Interviewer: The target is endoribonuclease YbeY from a Cloacimonadota bacterium.

Target sequence: MNTPKIKTQIENCSQYIIDEKIFFDVLKLIIQQEKLDEDSSVFLRLTDDDSIKILNKKYLGRDEFTDVISFSAEIPQSSFLGNIIIDVNVANRQKGMATFKDELQKLFLHALLHLLGYDHLAEKKMLEMSEKEQQYLNIIREK

Starting minibinder: EREPLSRRAFRLYLALLKLIKRRKGSSDPEEIRRIEAELREVAREFQRFARRHGIRAYFDRRRR

In silico complex, binder last:
Amino acid sequence: MNTPKIKTQIENCSQYIIDEKIFFDVLKLIIQQEKLDEDSSVFLRLTDDDSIKILNKKYLGRDEFTDVISFSAEIPQSSFLGNIIIDVNVANRQKGMATFKDELQKLFLHALLHLLGYDHLAEKKMLEMSEKEQQYLNIIREK
Amino acid sequence: EREPLSRRAFRLYLALLKLIKRRKGSSDPEEIRRIEAELREVAREFQRFARRHGIRAYFDRRRR
């Protein structure tokens, strides 16, 4: 059985018009900076109806501030990194002075770092992930 | 041969999201009751599957 060849796919199931290029820009940077296979890919779904928050809080008993979910593929020898779901309404509410697109890129970058094995369960690891996140955001914004 | 475990967990999670959408779109109390029962059942399956297989699902806690 061959490892399935999965191309990056972005499904926008929200009411927002969102340019997919903003996500490919982030992915391209991460592939380069983290030295990943050039064929590295993810699946991204965008939602806008608070479904993640409702599901996690009411039916799964999880933190009510969850706005991004990622599932690592964990497929040996595959360049497919995993699956990501983002509630874009969270980005709109949390952007503050940033643009909607900047916040979406931040959330997607955060999810990608999780798929790569970064985490924030301990204070020391939280700082390391936060530093990487800020480093990459600075690079994206300089363009 | 076998579907990756993280993909199975992902599909179960997407099924739960679809049920949430159906619930939100319904004004029929009987349909809502049926959907909520199915939500509880599939959520238990998702949690049992993820726990038994050690599936990593990362939830963002960046607020505050």

Designer: All structures and binding effects here are computed, and only experiments could confirm them.

Interviewer: The first step mutates the binder with I20V/R61G/R62G. What do those residues touch?

Designer: I20, in the first helix, rests against target S51, I54, L55 and Y59. In the tail, R61 has no stable partner and R62 sits near target K106. The variant ranks better and becomes the template for further mutations. V20 keeps the same neighbors, and both glycines brush target F65. Relieving repulsion from K106 may contribute, though no mutation is isolated.

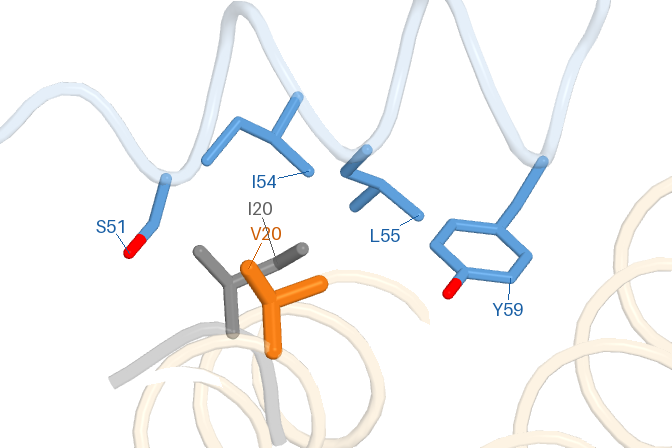
I20V beside target S51, I54, L55 and Y59, with the old side chain gray, the new orange and target residues blue. Here and below, any dashes link polar atoms that lie close in one sampled model; the description keeps to bonds found in a majority of the models.

Interviewer: What about S6A/I55V/A57V?

Designer: Helical S6 touches target A73, while loop residue I55 grazes target F71 and strand residue A57 leans on it. These are expected to help, and the template takes all three. A6 adds target F71, S72 and a backbone hydrogen bond to N83. V57 keeps F71, and V55 skims S72. Binder P4 also gains target I6 and F80, suggesting a snugger fit.

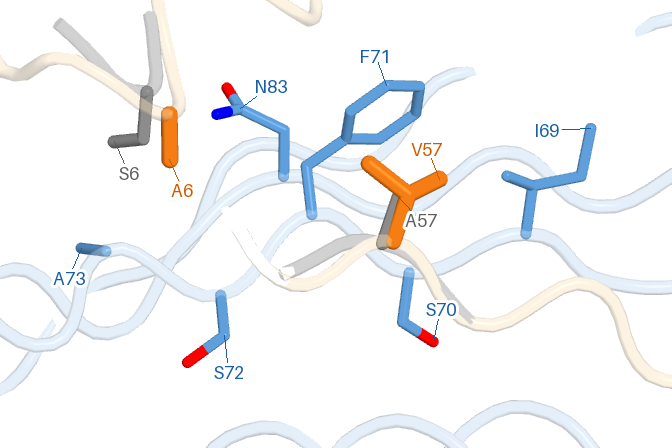
S6A and A57V with target F71, S72, A73 and N83.

Interviewer: And E1L/L17Y/K21R?

Designer: E1 grazes target T3. In the first helix, L17 nestles against target S51, I52 and L55, and K21 forms a salt bridge with target D49. This is predicted to bind worse. L1 has no partner and R21 keeps the bridge. Y17 reaches target T47 and D49 but leaves L55, possibly a poor exchange of hydrophobic packing.

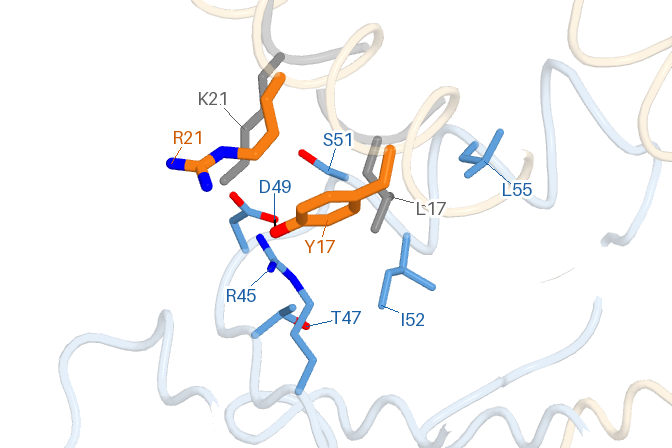
L17Y and K21R near target D49, S51, I52 and L55.

Interviewer: How does L17V/F59V/G61F fare?

Designer: Besides L17 and the lightly engaged G61, it changes strand residue F59, which lies against target N56, R62, T66 and I69. It ranks far worse. V17 retains only target I52, and V59 only T66. F61 finds target V68, L107 and H110, apparently too little to offset the smaller side chains.

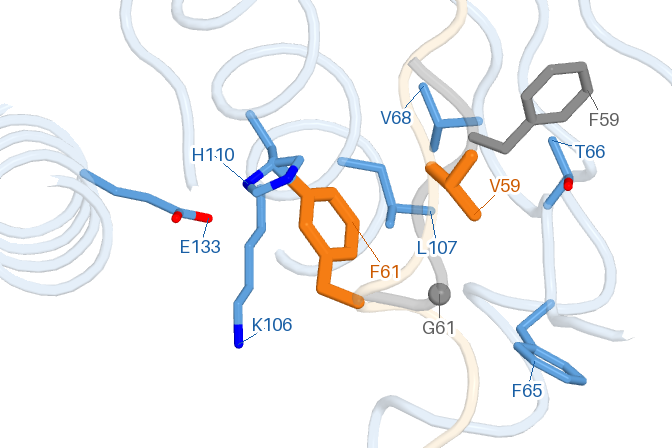
F59V and G61F with target T66, V68, L107 and H110.

Interviewer: Suppose the step is F59D/D60L/G61K.

Designer: Between F59 and G61, binder D60 pairs its backbone with target D67 and V68 and hydrogen-bonds to H110, H114 and H120. The combination is expected to hurt. D59 and K61 make only glancing contact, and L60 keeps just a backbone bond to H110. Losing aromatic packing and polar bonds could both matter.

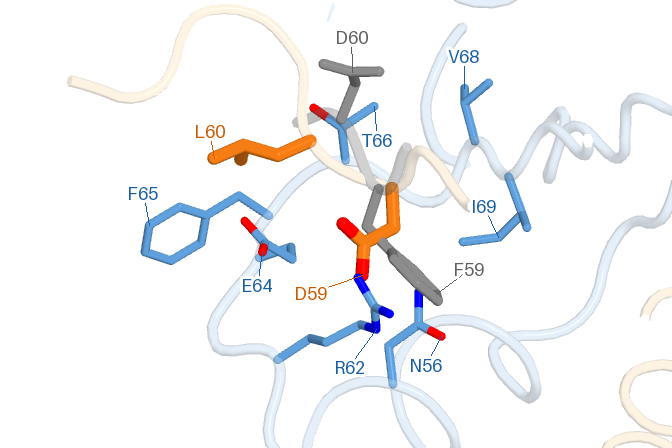
D60L and F59D near target N56, R62, T66 and V68.

Interviewer: What happens with L16E/A43S?

Designer: L16 touches target L55, and A43, in the second helix, touches target Y59. Predicted binding is much worse. The complex cannot be placed reliably, so the new contacts are unknown. Polar groups may be costly against this hydrophobic surface.

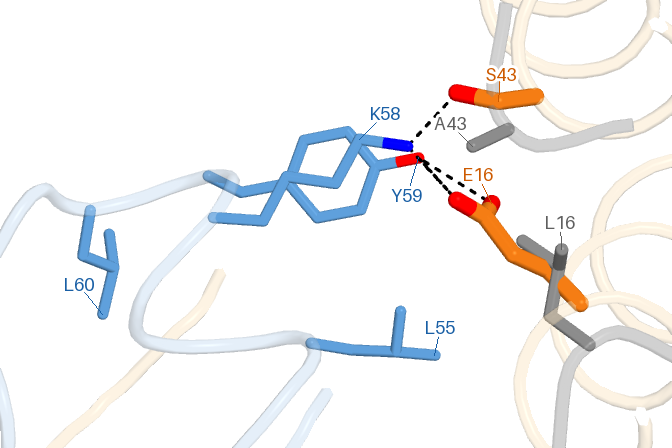
L16E and A43S with target L55 and Y59.

Interviewer: And P4V/L16I?

Designer: L16 meets target L55, and loop residue P4 sits against target I6, I75 and F80. The pair ranks worse. I16 keeps L55, but V4 disengages, although binder R2 and E3 pick up I75 and F80. Proline's rigid ring may help position this end.

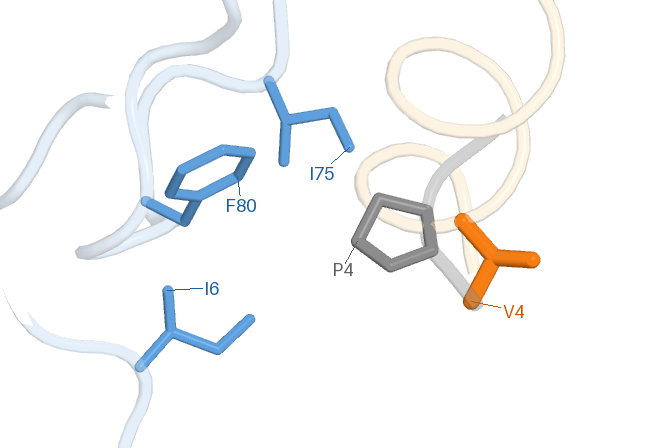
P4V with target I6, I75 and F80.

Interviewer: Where does L16T/Q47N lead?

Designer: Along with L16, it changes Q47 in the second helix, which touches target L60 and hydrogen-bonds to its backbone. It is expected to hurt badly. T16 still meets target L55, and N47 keeps the bond but loses the packing. Both offer less nonpolar surface, a plausible cause.

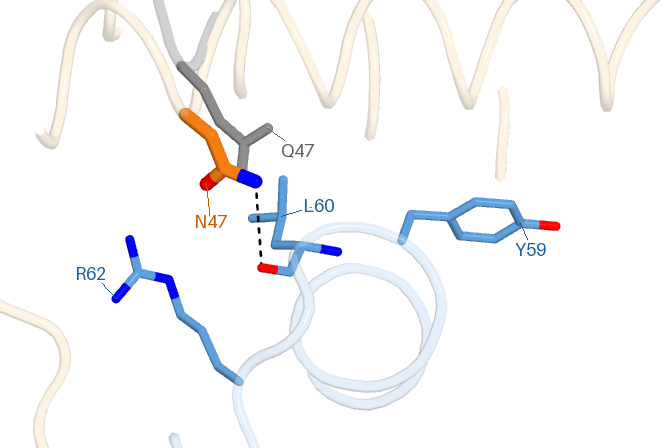
Q47N beside target Y59 and L60.

Interviewer: What of K24A/F59Q?

Designer: K24 leans on target I54, and F59 covers the patch around target I69. The design is predicted to bind far worse. A24 loses contact. Q59 retains much of the patch and hydrogen-bonds to target N56 and R62, yet binder D60 loses target H114. New polar bonds may not replace an aromatic ring.

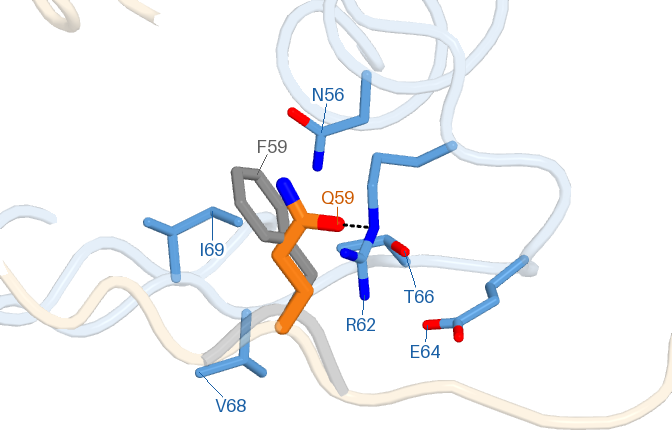
F59Q with target N56, R62, T66 and I69.

Interviewer: How about A9R/F10L/R63M?

Designer: In the first helix, A9 touches target F71, while F10 spans target F43, R45, F71, N83 and I85. Tail residue R63 lies near target K106. This step ranks worse. R9 adds a bond to the backbone of target S72, M63 is unengaged, and L10 keeps only F71 and N83. Leucine may be too short here.

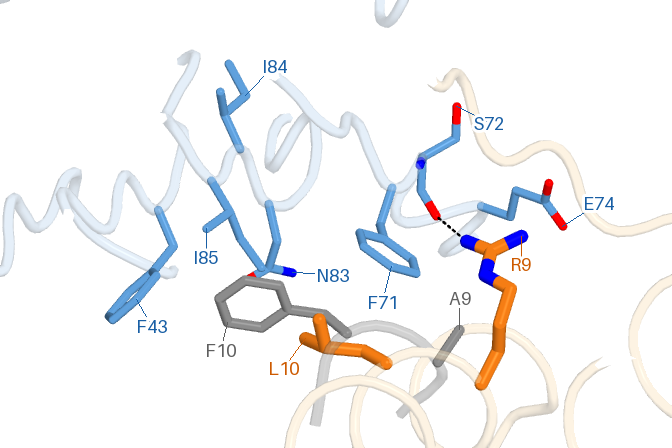
F10L and A9R near target F43, F71, S72 and N83.

Interviewer: And L39F/R63F?

Designer: L39, in the second helix, rests on target Y59, and R63 neighbors the likewise positive target K106. The expected harm is large. F39 adds target L55 and F63 skims K106, but binder P4 and A6 lose contacts. The added bulk may shift the binder.

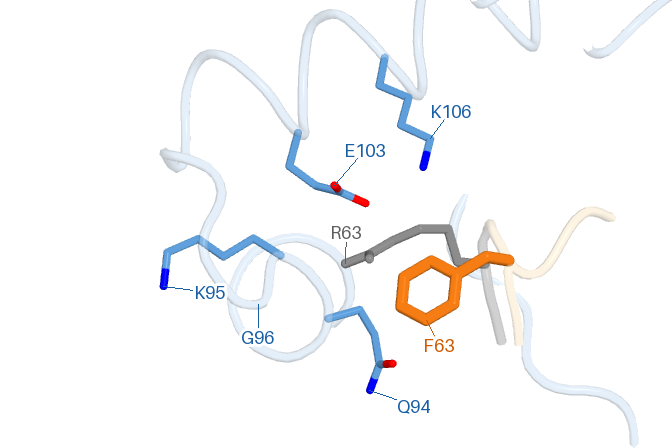
R63F near target Q94 and K106.

Interviewer: What does R56A/R63L/R64Y do?

Designer: Loop residue R56 pairs its backbone with target S72 and forms a salt bridge with E74. R63 is near target K106, and R64 brushes target F65 and Q94. The ranking is about the same, so the template stays. A56 keeps the backbone bond, L63 has no partner and Y64 settles against Q94. The bridge is either dispensable or compensated.

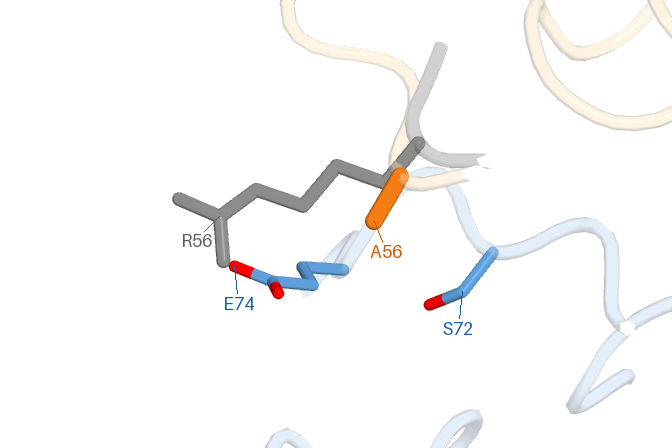
R56A beside target S72 and E74.

Interviewer: Consider L16Y/E36W/Y58M.

Designer: L16 contacts target L55, and E36 grazes target Y59. Strand residue Y58 pairs its backbone with target S70 and lies against H114. Binding is predicted to be much worse. No trustworthy arrangement emerges, so contacts cannot explain the drop.

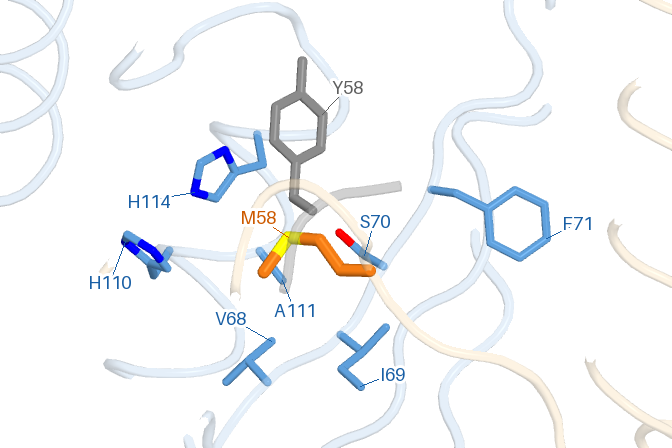
Y58M with target S70 and H114.

Interviewer: What about F10W/A43M/Q47M?

Designer: F10 covers the patch around target F43, A43 touches target Y59, and Q47 bonds to target L60. These rank far worse. W10 loses target R45, M43 adds L60, and M47 loses the hydrogen bond. That loss or crowding could be responsible.

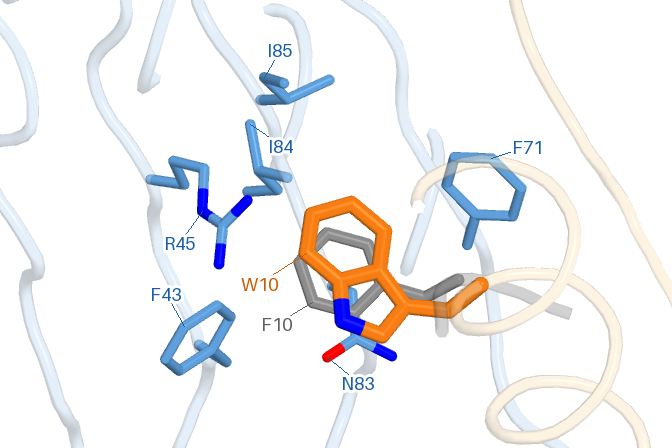
F10W with target F43, R45, F71, N83 and I85.

Interviewer: And F10R/G61N?

Designer: F10 has that same patch, and G61 skims target F65, T66 and D67. Predicted binding is essentially unchanged, and the template is retained. R10 lies along target F43 and hydrogen-bonds to N83, while N61 rests against F65. These may make up for the lost ring.

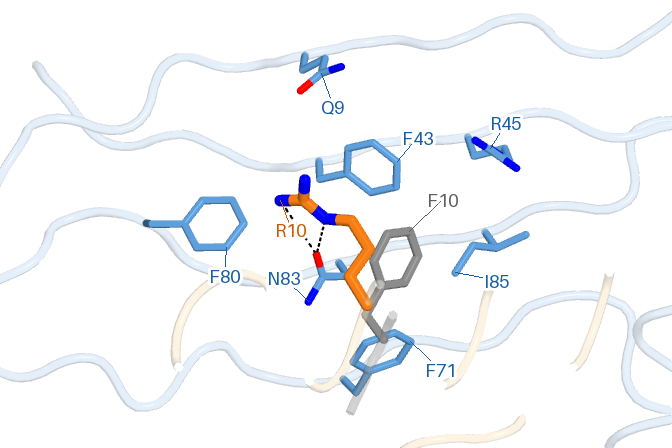
F10R near target F43, F71 and N83.

Interviewer: How does L17E/Y58E/R64N turn out?

Designer: L17 sits against target S51, I52 and L55, Y58 against target S70 and H114, and R64 is loosely placed. It is expected to hurt considerably. E17 gains a salt bridge with target R45 but approaches D49, E58 approaches target D119, and N64 is unengaged. Repulsion between acids and lost packing are likely costs.

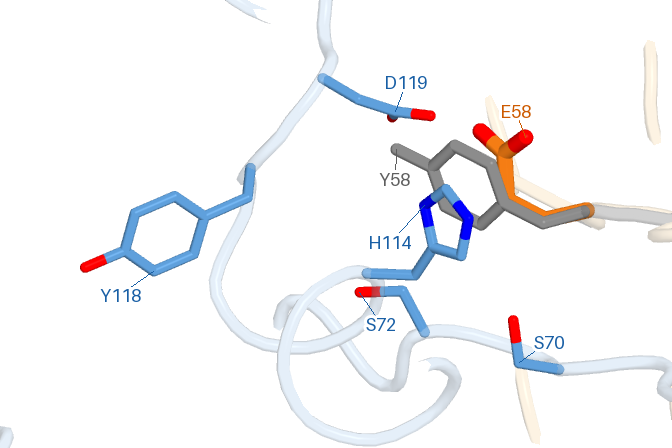
Y58E with target S70, H114 and D119.

Interviewer: What comes of D60K/R63E/R64I?

Designer: D60 bonds to target H110, H114 and H120, while R63 and R64 lie near target K106 and Q94, respectively. The variant ranks much worse. K60 forms a salt bridge with target D67 but gives up the histidine bonds, and neither tail residue engages. The histidines probably suit a short hydrogen-bond acceptor.

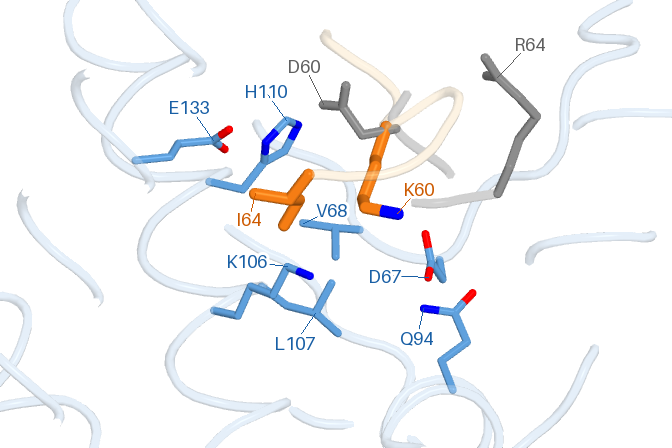
D60K and R64I near target D67, Q94 and H110.

Interviewer: And L39W/R63N?

Designer: L39 meets target Y59, and R63 is close to target K106. This is predicted to bind far worse. W39 adds target L55 and K58, and N63 has no partner. As with F39, binder P4 and A6 lose contacts, suggesting that a large ring here disturbs the fit.

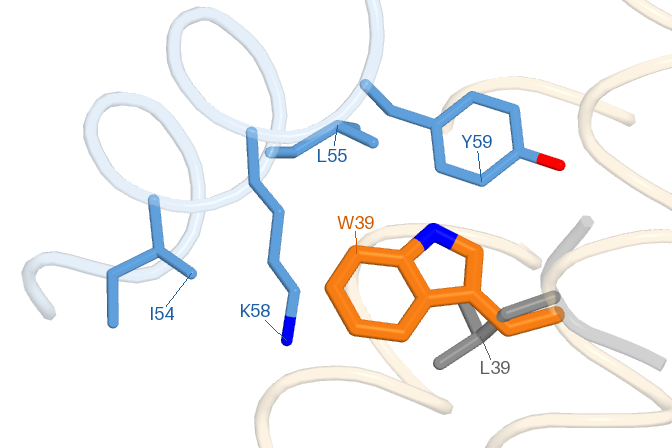
L39W with target L55, K58 and Y59.

Interviewer: What about R23K/K24L?

Designer: Near the end of the first helix, R23 has no lasting partner and K24 leans on target I54. The pair is expected to help and joins the template. K23 hydrogen-bonds to target Y59 despite the nearby positive K58, and L24 keeps I54. Binder E36 also bonds to Y59. A more hydrophobic partner for I54 and the bonds to Y59 could both contribute.

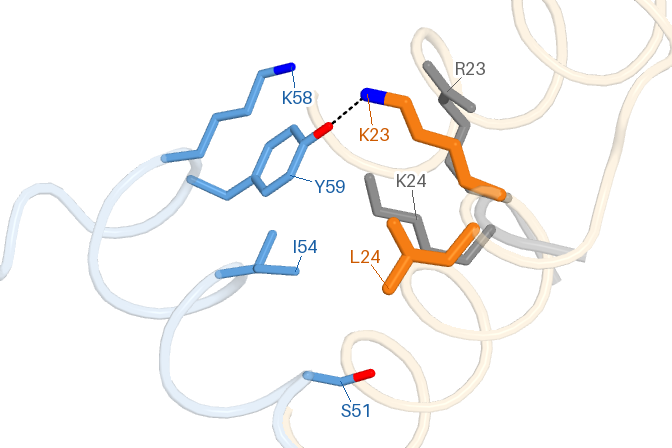
K24L and R23K with target I54, K58 and Y59.

Interviewer: Which design is best overall?

Designer: That one. It carries S6A/I20V/R23K/K24L/I55V/A57V/R61G/R62G and ranks far better than the start, with a confidently predicted interface.

Final minibinder: EREPLARRAFRLYLALLKLVKRKLGSSDPEEIRRIEAELREVAREFQRFARRHGVRVYFDGGRR

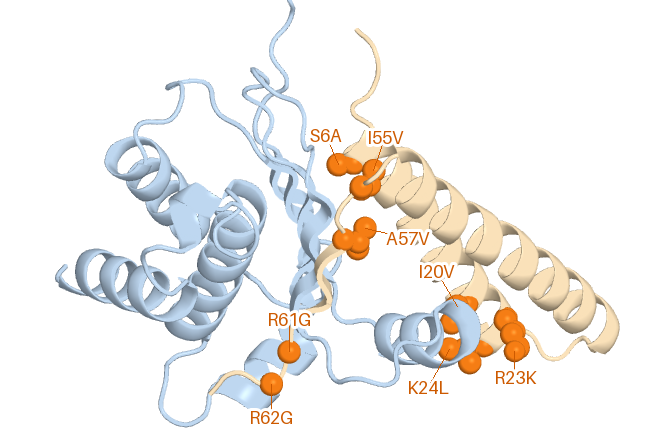
The final complex, with the target pale blue, the binder pale orange and side chains that differ from the start as orange spheres.

Interviewer: What does this target want from a binder?

Designer: The predictions favor aliphatic side chains at binder L16, L17, V20 and L24, facing the target helix around I52, I54 and L55. Binder L39 and a small A43 suit target Y59, while Q47 reaches the backbone of target L60. Binder P4, A6, F10, Y13, F46 and V57 cover the hydrophobic surface around target F71 and F80, although arginine is tolerated at position 10 alongside G61N.

They also favor a binder strand that pairs with target D67, V68 and S70, carrying aromatics at 58 and 59 and an aspartate at 60 for the target's histidines.

Since mutations come in groups, individual preferences remain inferences. The predictions argue against polar residues at binder 16, 17 and 59, large rings at 39, acids near target D49 or D119, and trading established packing or the histidine bonds for a new salt bridge.